User: What chemical problem does this site pose for a binder? The target is a RimJ/RimL family protein N-acetyltransferase from Bacteroidota, and the binder is an 80-residue minibinder.

Target: MKKIVETERLVLAEAEVKDYPFFRKLLNSPNWIQFIGDRGVKTNQQAKDYIKSNLIASYKNNGYGLYKMCLKSSLEPIGICGLVKRDYLDDPDIGFAILPEQEGKGYTHEASLSILAYGKEKLKLPRILAITTDENIGSQKLIRKIGLLENGTIKPKTDKEEYLLFST

Starting binder: SRLARLLSAAVAALRRLFGRRGIVVEPPFRAEGPSSDDLVFLYWNLDRAEALGFSEEEIEEAEEAIEEFDEELDEEEAQQ

In silico complex, binder last:
């Protein structure tokens, strides 16, 4: 396990292919489907492929990505949090998702603060963004709570939807 | 069923492994029978064993039992 940051209660680590059962579960959770979208990850092999192409490739190519969020005490995986490189944004955006049974405990807020600090202090990023939909009230609240400010909207060419854009 | 036997064997192997250090392994209660949620629990416990300093040789029995359950689960899902 390659640990990236530790917080009071969490370890954030690079995902490994053996994490595929957890990612298959997370990518099919209700909030993932509703707000992030169905990635079509329905089989074990598809989950392994997702980890390789979307997570491990990002660590290798960009020096950052989405990290597995684990409880420090047990190493139980509960979600993801990290930085995403998108072709249509000038700076990385922070992303997060958590299993429904782990919501409401402040874990995503705690992880997001540590990722902002990591991005600024270790990666030397001058700016970190966030995008979300206007329907995703929970994401908007978290993004504001970690200190990001509204900075207009963006509409990616590959998407029919406009997103709210936030910035450090 | 074969799937249930393989899950039980994987859990028993984890219990033998962790029992060497007095650590209790308790699988989550499930009414629906074996599923991919059990794989999450099983692979999570391999990570715990590595973090606690068990060697690859010490983990091997549990890893093999988990992989056998994993393969059987994948085969049964492919037949649905």
């Amino acid at each position: 396990m390659k640990k990236i940051v530790e917080t009071e209660r969490l370890v954030l680590a690079e995902a490994e292919v053996k994490d595929y059962p957890f990612f298959r579960k997370l990518l099919n959770s209700p909030n993932w489907i509703q707000f992030i979208g169905d990635r079509g990850v329905k089989t074990n092999q598809q989950a392994k492929d997702y980890i390789k192409s979307n997570l491990i490739a990002s660590y290798k190519n960009n020096g950052y990505g989405l990290y597995k969020m684990c409880l420090k005490s047990s190493l139980e995986p509960i979600g993801i949090c990290g930085l995403v490189k998108r072709d249509y944004l000038d700076d990385p955006d922070i992303g997060f998702a958590i299993l429904p049974e782990q919501e409401g405990k402040g874990y995503t807020h705690e992880a997001s603060l540590s990722i902002l600090a990591y991005g600024k202090e270790k990666l030397k990023l001058p700016r970190i963004l966030a995008i979300t939909t206007d329907e995703n009230i929970g994401s908007q609240k978290l993004i504001r709570k970690i200190g990001l400010l509204e900075n207009g909207t963006i509409k990616p060419k590959t998407d029919k939807e406009e997103y709210l854009l936030f910035s450090t | 069923s074969r799937l249930a036997r393989l899950l039980s064997a994987a859990v028993a192997a984890l219990r033998r492994l962790f029992g060497r250090r007095g650590i209790v392994v308790e699988p989550p209660f499930r009414a629906e029978g074996p599923s991919s949620d059990d794989l999450v629990f099983l692979y999570w416990n391999l990570d715990r064993a590595e973090a606690l300093g068990f060697s690859e040789e010490e983990i091997e029995e549990a890893e093999e039992a988990i992989e056998e359950f994993d393969e059987e689960l994948d085969e049964e899902e492919a037949q649905q």

Expert: The binder must cover a nonpolar patch around the target's Pro21 and Phe22 while accommodating mixed charges nearby, including Lys18, Asp19, Arg24 and Lys68. It starts with its second helix against the patch and its third reaching Tyr20 and Arg24. All structures and binding effects here come from prediction, not from laboratory measurement.

User: The first step is N45Q, in the binder's second helix, where Asn45 has no steady target contact. What happens?

Expert: It is computed to be favorable and becomes the reference, the best design so far. Gln45 has no steady contact either, so any benefit is probably indirect. In the binder's third helix, Asp74 gains a salt bridge to the target's Lys48, and Glu77 reaches the target's Thr43 and Asn44.

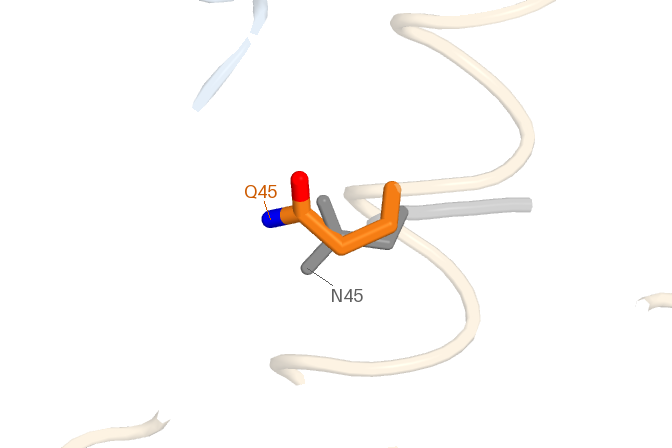
N45Q, with no target residue close enough to draw; close-ups show old side chains in gray, new ones in orange and target residues in blue. These views use one predicted model apiece and draw its polar contacts as dashes; the description keeps to bonds found in a majority of the models.

User: That Asp74 also hydrogen-bonds to the target's Asn44. What about D74E?

Expert: It is predicted to be harmless, with no real gain, so Asp74 stays. The longer glutamate keeps the Lys48 salt bridge but loses the hydrogen bond, and Glu77 loses its new contacts. Either acid seems adequate here.

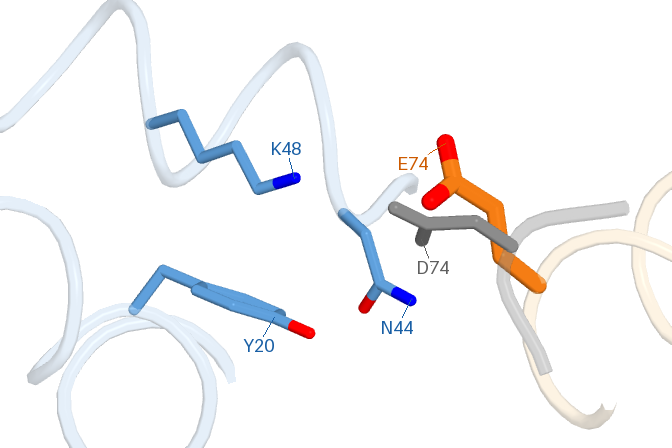
D74E with the target's Tyr20, Asn44 and Lys48.

User: Val40, in the second helix, rests against the target's Pro21 and Phe22. How does V40I fare?

Expert: This design is predicted to bind more tightly and becomes the reference. Ile40 keeps those partners and reaches the target's Lys25, its extra carbon probably covering the patch more fully. The binder's Asp37 also pairs with Lys25 and its Glu50 bonds to the target's Met1 backbone, although the Asp74 salt bridge goes.

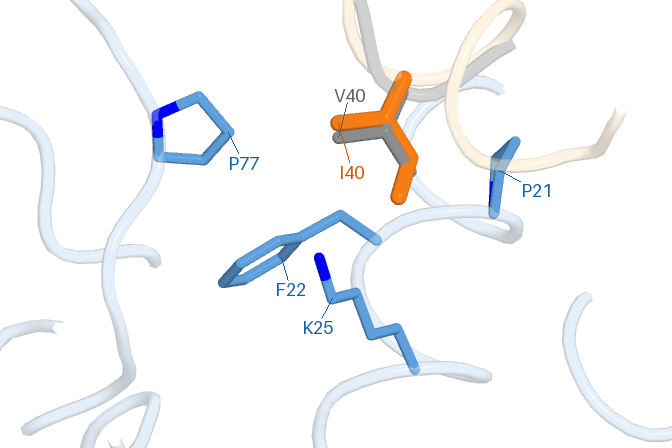
V40I with the target's Pro21, Phe22, Lys25 and Pro77.

User: In the third helix, Asp70 lies against the target's Tyr20 and hydrogen-bonds to it. What does D70Y do?

Expert: It is computed to be strongly unfavorable, so Asp70 remains. Tyr70 still touches Tyr20, but hydrogen-bonds to the target's Lys48 instead. A ring apparently cannot replace the compact carboxylate as Tyr20's partner.

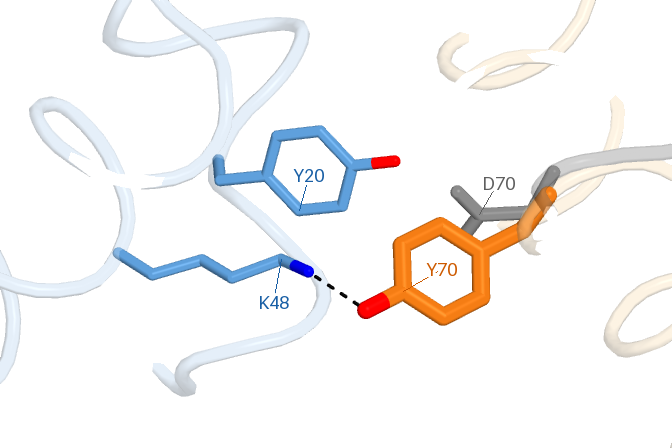
D70Y with the target's Tyr20 and Lys48.

User: Leu39, in the second helix, contacts the target's Pro21. And L39F?

Expert: Much weaker binding is predicted, and the reference keeps leucine. No reliable binding arrangement emerges, so new contacts cannot be described. The rigid ring may fit poorly here.

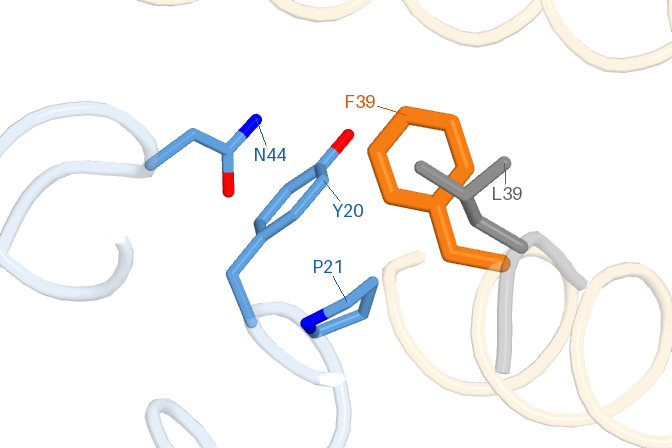
L39F with the target's Tyr20, Pro21 and Asn44.

User: The binder's Trp44 covers the target loop from Ser74 to Pro77 and hydrogen-bonds to the Ser74 backbone. What follows from W44A?

Expert: The substitution is predicted to be helpful and is carried forward. Ala44 only grazes the loop, but Ile40 now meets the target's Pro77 in place of Lys25, and the binder's Asp47 meets Leu75. Removing the bulky indole may let the helix settle better, outweighing the lost contacts.

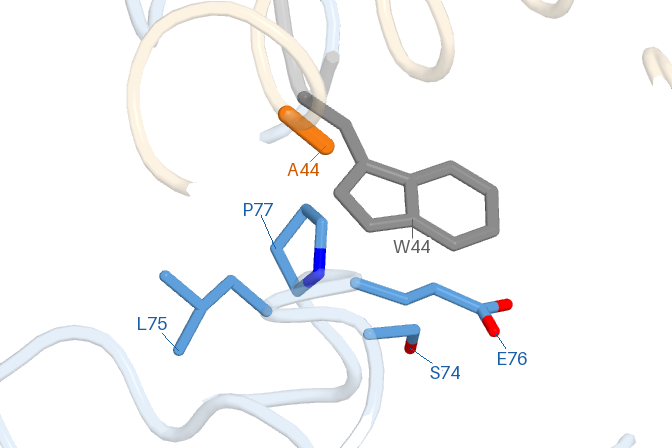
W44A with the target's Ser74, Leu75, Glu76 and Pro77.

User: That Asp47 touches the target's Met1 and Leu75 and forms salt bridges with Lys18 and Lys68, but sits near the acidic Glu16 and Asp19. What about D47K?

Expert: It is predicted to be very harmful and is dropped. Lys47 pairs with Glu16, and the binder's Glu67 picks up Lys18, but the original bridges vanish. Complementing the target's lysines seems to matter more than relieving repulsion from its acids.

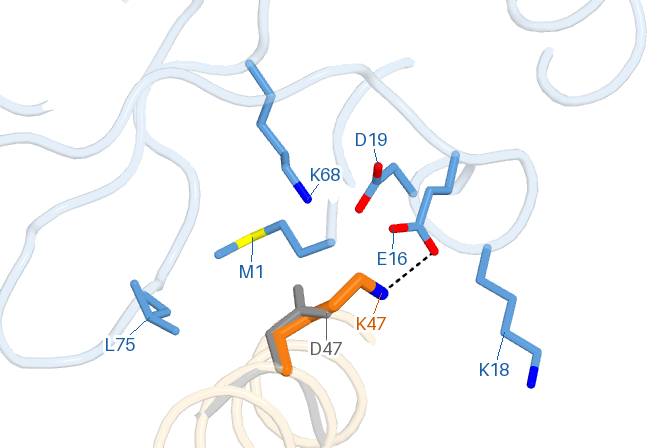
D47K with the target's Met1, Glu16, Lys18, Asp19, Lys68 and Leu75.

User: A helical turn away, Tyr43 leans on the target's Lys18. How does Y43Q do?

Expert: It is computed to be markedly unfavorable, so tyrosine stays. Gln43 hardly reaches Lys18, and Asp70 loses its packing against Tyr20. The broad ring probably offers the lysine's hydrocarbon stem a surface that glutamine cannot.

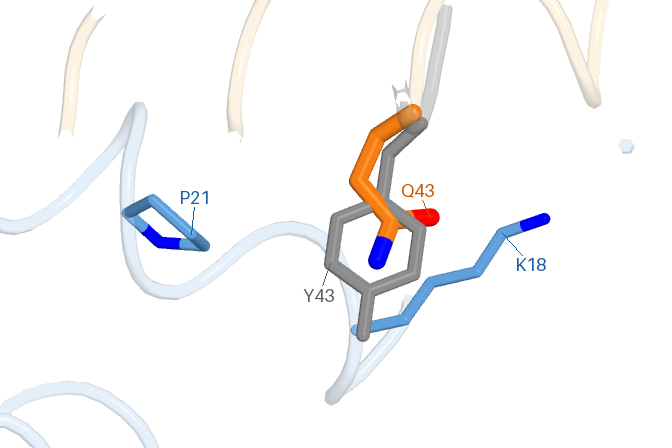
Y43Q with the target's Lys18 and Pro21.

User: Ile40 now sits against the target's Pro21, Phe22 and Pro77. What happens with I40M?

Expert: The design is predicted to bind far more weakly, and isoleucine is retained. Met40 keeps Pro21 and Phe22 but loses Pro77, while Asp47 loses its bridge to Lys68. Gains elsewhere, including the Asp74 salt bridge, do not compensate. A branched shape seems to suit this patch better than a flexible chain.

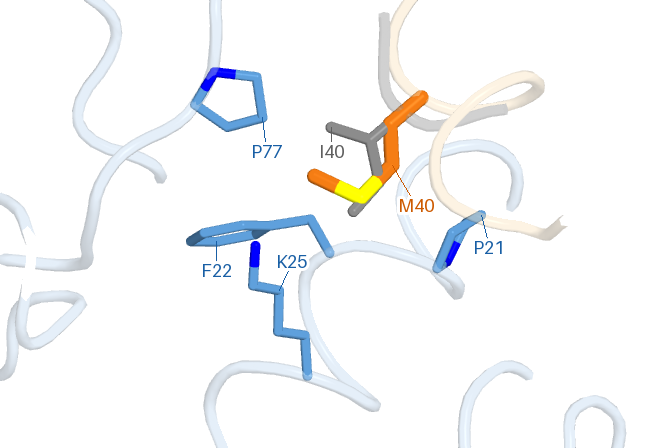
I40M with the target's Pro21, Phe22, Lys25 and Pro77.

User: What about D70H, replacing the aspartate that bonds to the target's Tyr20?

Expert: That is predicted to be severely harmful and is discarded. The complex is too uncertain to assign contacts. Like tyrosine, histidine adds a ring and removes the negative charge, so either bulk or charge could be responsible.

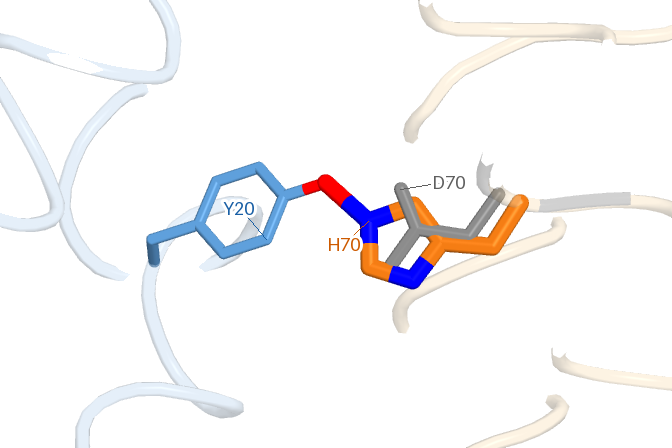
D70H with the target's Tyr20.

User: And D47N, at the aspartate bridging the target's Lys18 and Lys68?

Expert: Binding is predicted to be much weaker, so Asp47 stays. Asn47 still touches Met1 and Leu75 but forms neither salt bridge, and contacts gained elsewhere do not rescue it. Because the shape barely changes, this points to the negative charge as what matters.

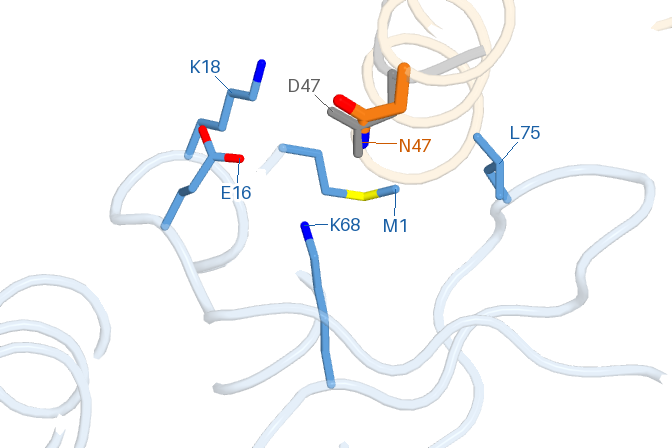
D47N with the target's Met1, Glu16, Lys18, Lys68 and Leu75.

User: Next door, the binder's Arg48 only brushes the target's Ser73, Ser74 and Leu75. What does R48L do?

Expert: It is computed to be neutral, leaving the reference unchanged. Leu48 is just as loosely engaged, although the Asp74 salt bridge reappears. This peripheral position seems to have little chemical preference.

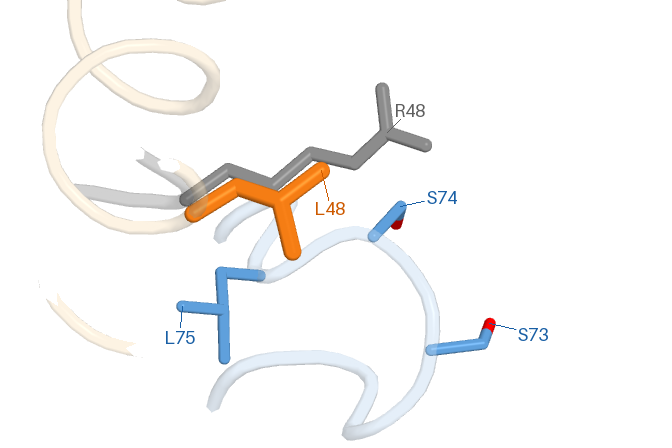
R48L with the target's Ser73, Ser74 and Leu75.

User: Back at Leu39, against the target's Pro21, how does L39D fare?

Expert: It is predicted to be highly harmful and is not kept. Asp39 still touches Pro21, but placing a charge against that nonpolar ring probably costs hydration without supplying a partner.

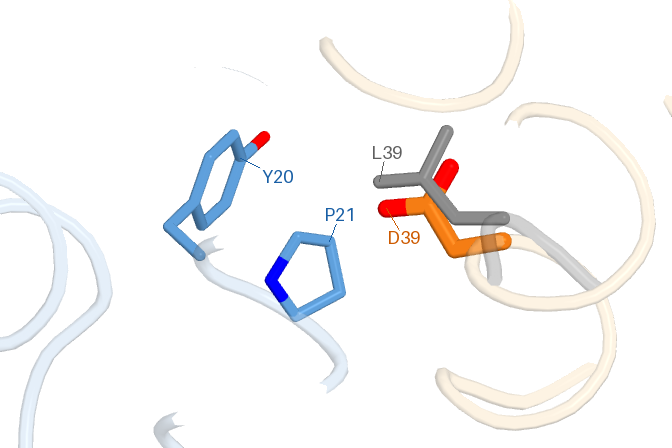
L39D with the target's Tyr20 and Pro21.

User: What about I40P, replacing the isoleucine on the target's Pro21, Phe22 and Pro77?

Expert: The change is computed to be very unfavorable, so Ile40 remains. The prediction finds no dependable placement for the binder. Proline lacks a backbone amide hydrogen and has less reach, so it may disturb both helix and packing.

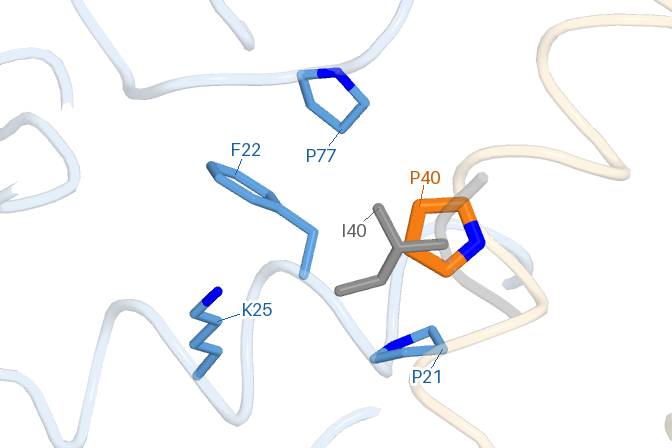
I40P with the target's Pro21, Phe22, Lys25 and Pro77.

User: And L39M, at the leucine touching the target's Pro21?

Expert: This design is predicted to bind much more weakly, and leucine stays. Met39 keeps the Pro21 contact, so contacts do not explain the drop. Taken with phenylalanine and aspartate, it suggests that leucine's shape matters as well as its nonpolar character.

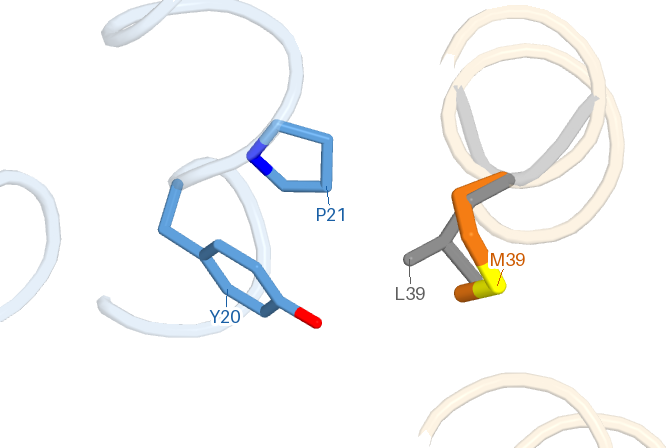
L39M with the target's Tyr20 and Pro21.

User: Further along the second helix, Ala51 scarcely meets the target's Leu75. What does A51Y do?

Expert: It is predicted to be helpful and joins the reference. Tyr51 lies against the target's Lys3, Glu6, Val11, Lys72 and Leu75. Its ring probably fills unused space among nonpolar groups, while its hydroxyl suits the charged surroundings. Leu39 also reaches Tyr20, and Asp74 regains its bridge to Lys48.

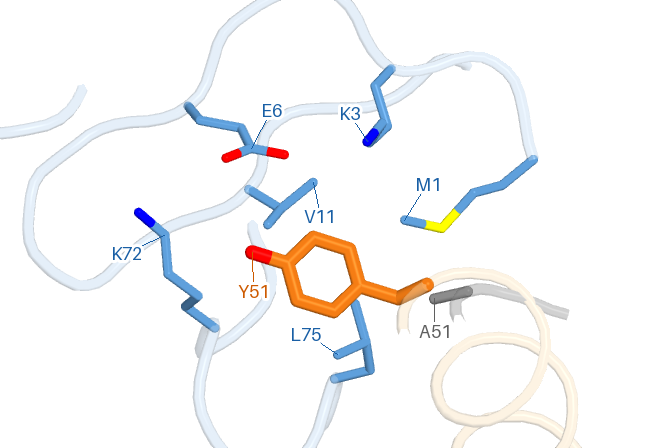
A51Y with the target's Met1, Lys3, Glu6, Val11, Lys72 and Leu75.

User: Which design comes out best overall?

Expert: The one carrying V40I/W44A/N45Q/A51Y, which is predicted to bind far more tightly than the start, with a confidently modelled interface.

Final binder: SRLARLLSAAVAALRRLFGRRGIVVEPPFRAEGPSSDDLIFLYAQLDRAEYLGFSEEEIEEAEEAIEEFDEELDEEEAQQ

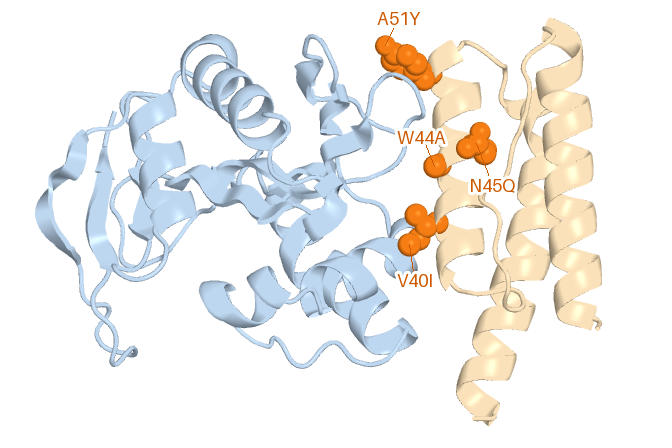
The whole final complex, with the target pale blue, the binder pale orange and side chains that differ from the start as orange spheres.

User: What does this target want from a binder?

Expert: The predictions favor branched nonpolar side chains on the target's Pro21 patch, specifically Leu39 and Ile40. They also favor binder Tyr43 against Lys18, Tyr51 near Val11 and Leu75, and a small residue at position 44, facing the target's loop. Glutamine is preferred to asparagine at binder position 45, for unclear reasons.

The favored polar anchors are binder Asp47, between the target's Lys18 and Lys68, and binder Asp70, bonded to Tyr20. Around the edge, the binder's Asp37, Asp74 and Glu77 pair with the target's Lys25, Lys48 and Arg24, respectively. Binder position 74 accepts either acid, and 48 accepts arginine or leucine.

In the binder, the predictions argue against losing the negative charge at 47, putting a ring at 70, replacing Tyr43 with glutamine or keeping tryptophan at 44. They also disfavor phenylalanine, aspartate or methionine at 39, and methionine or proline at 40.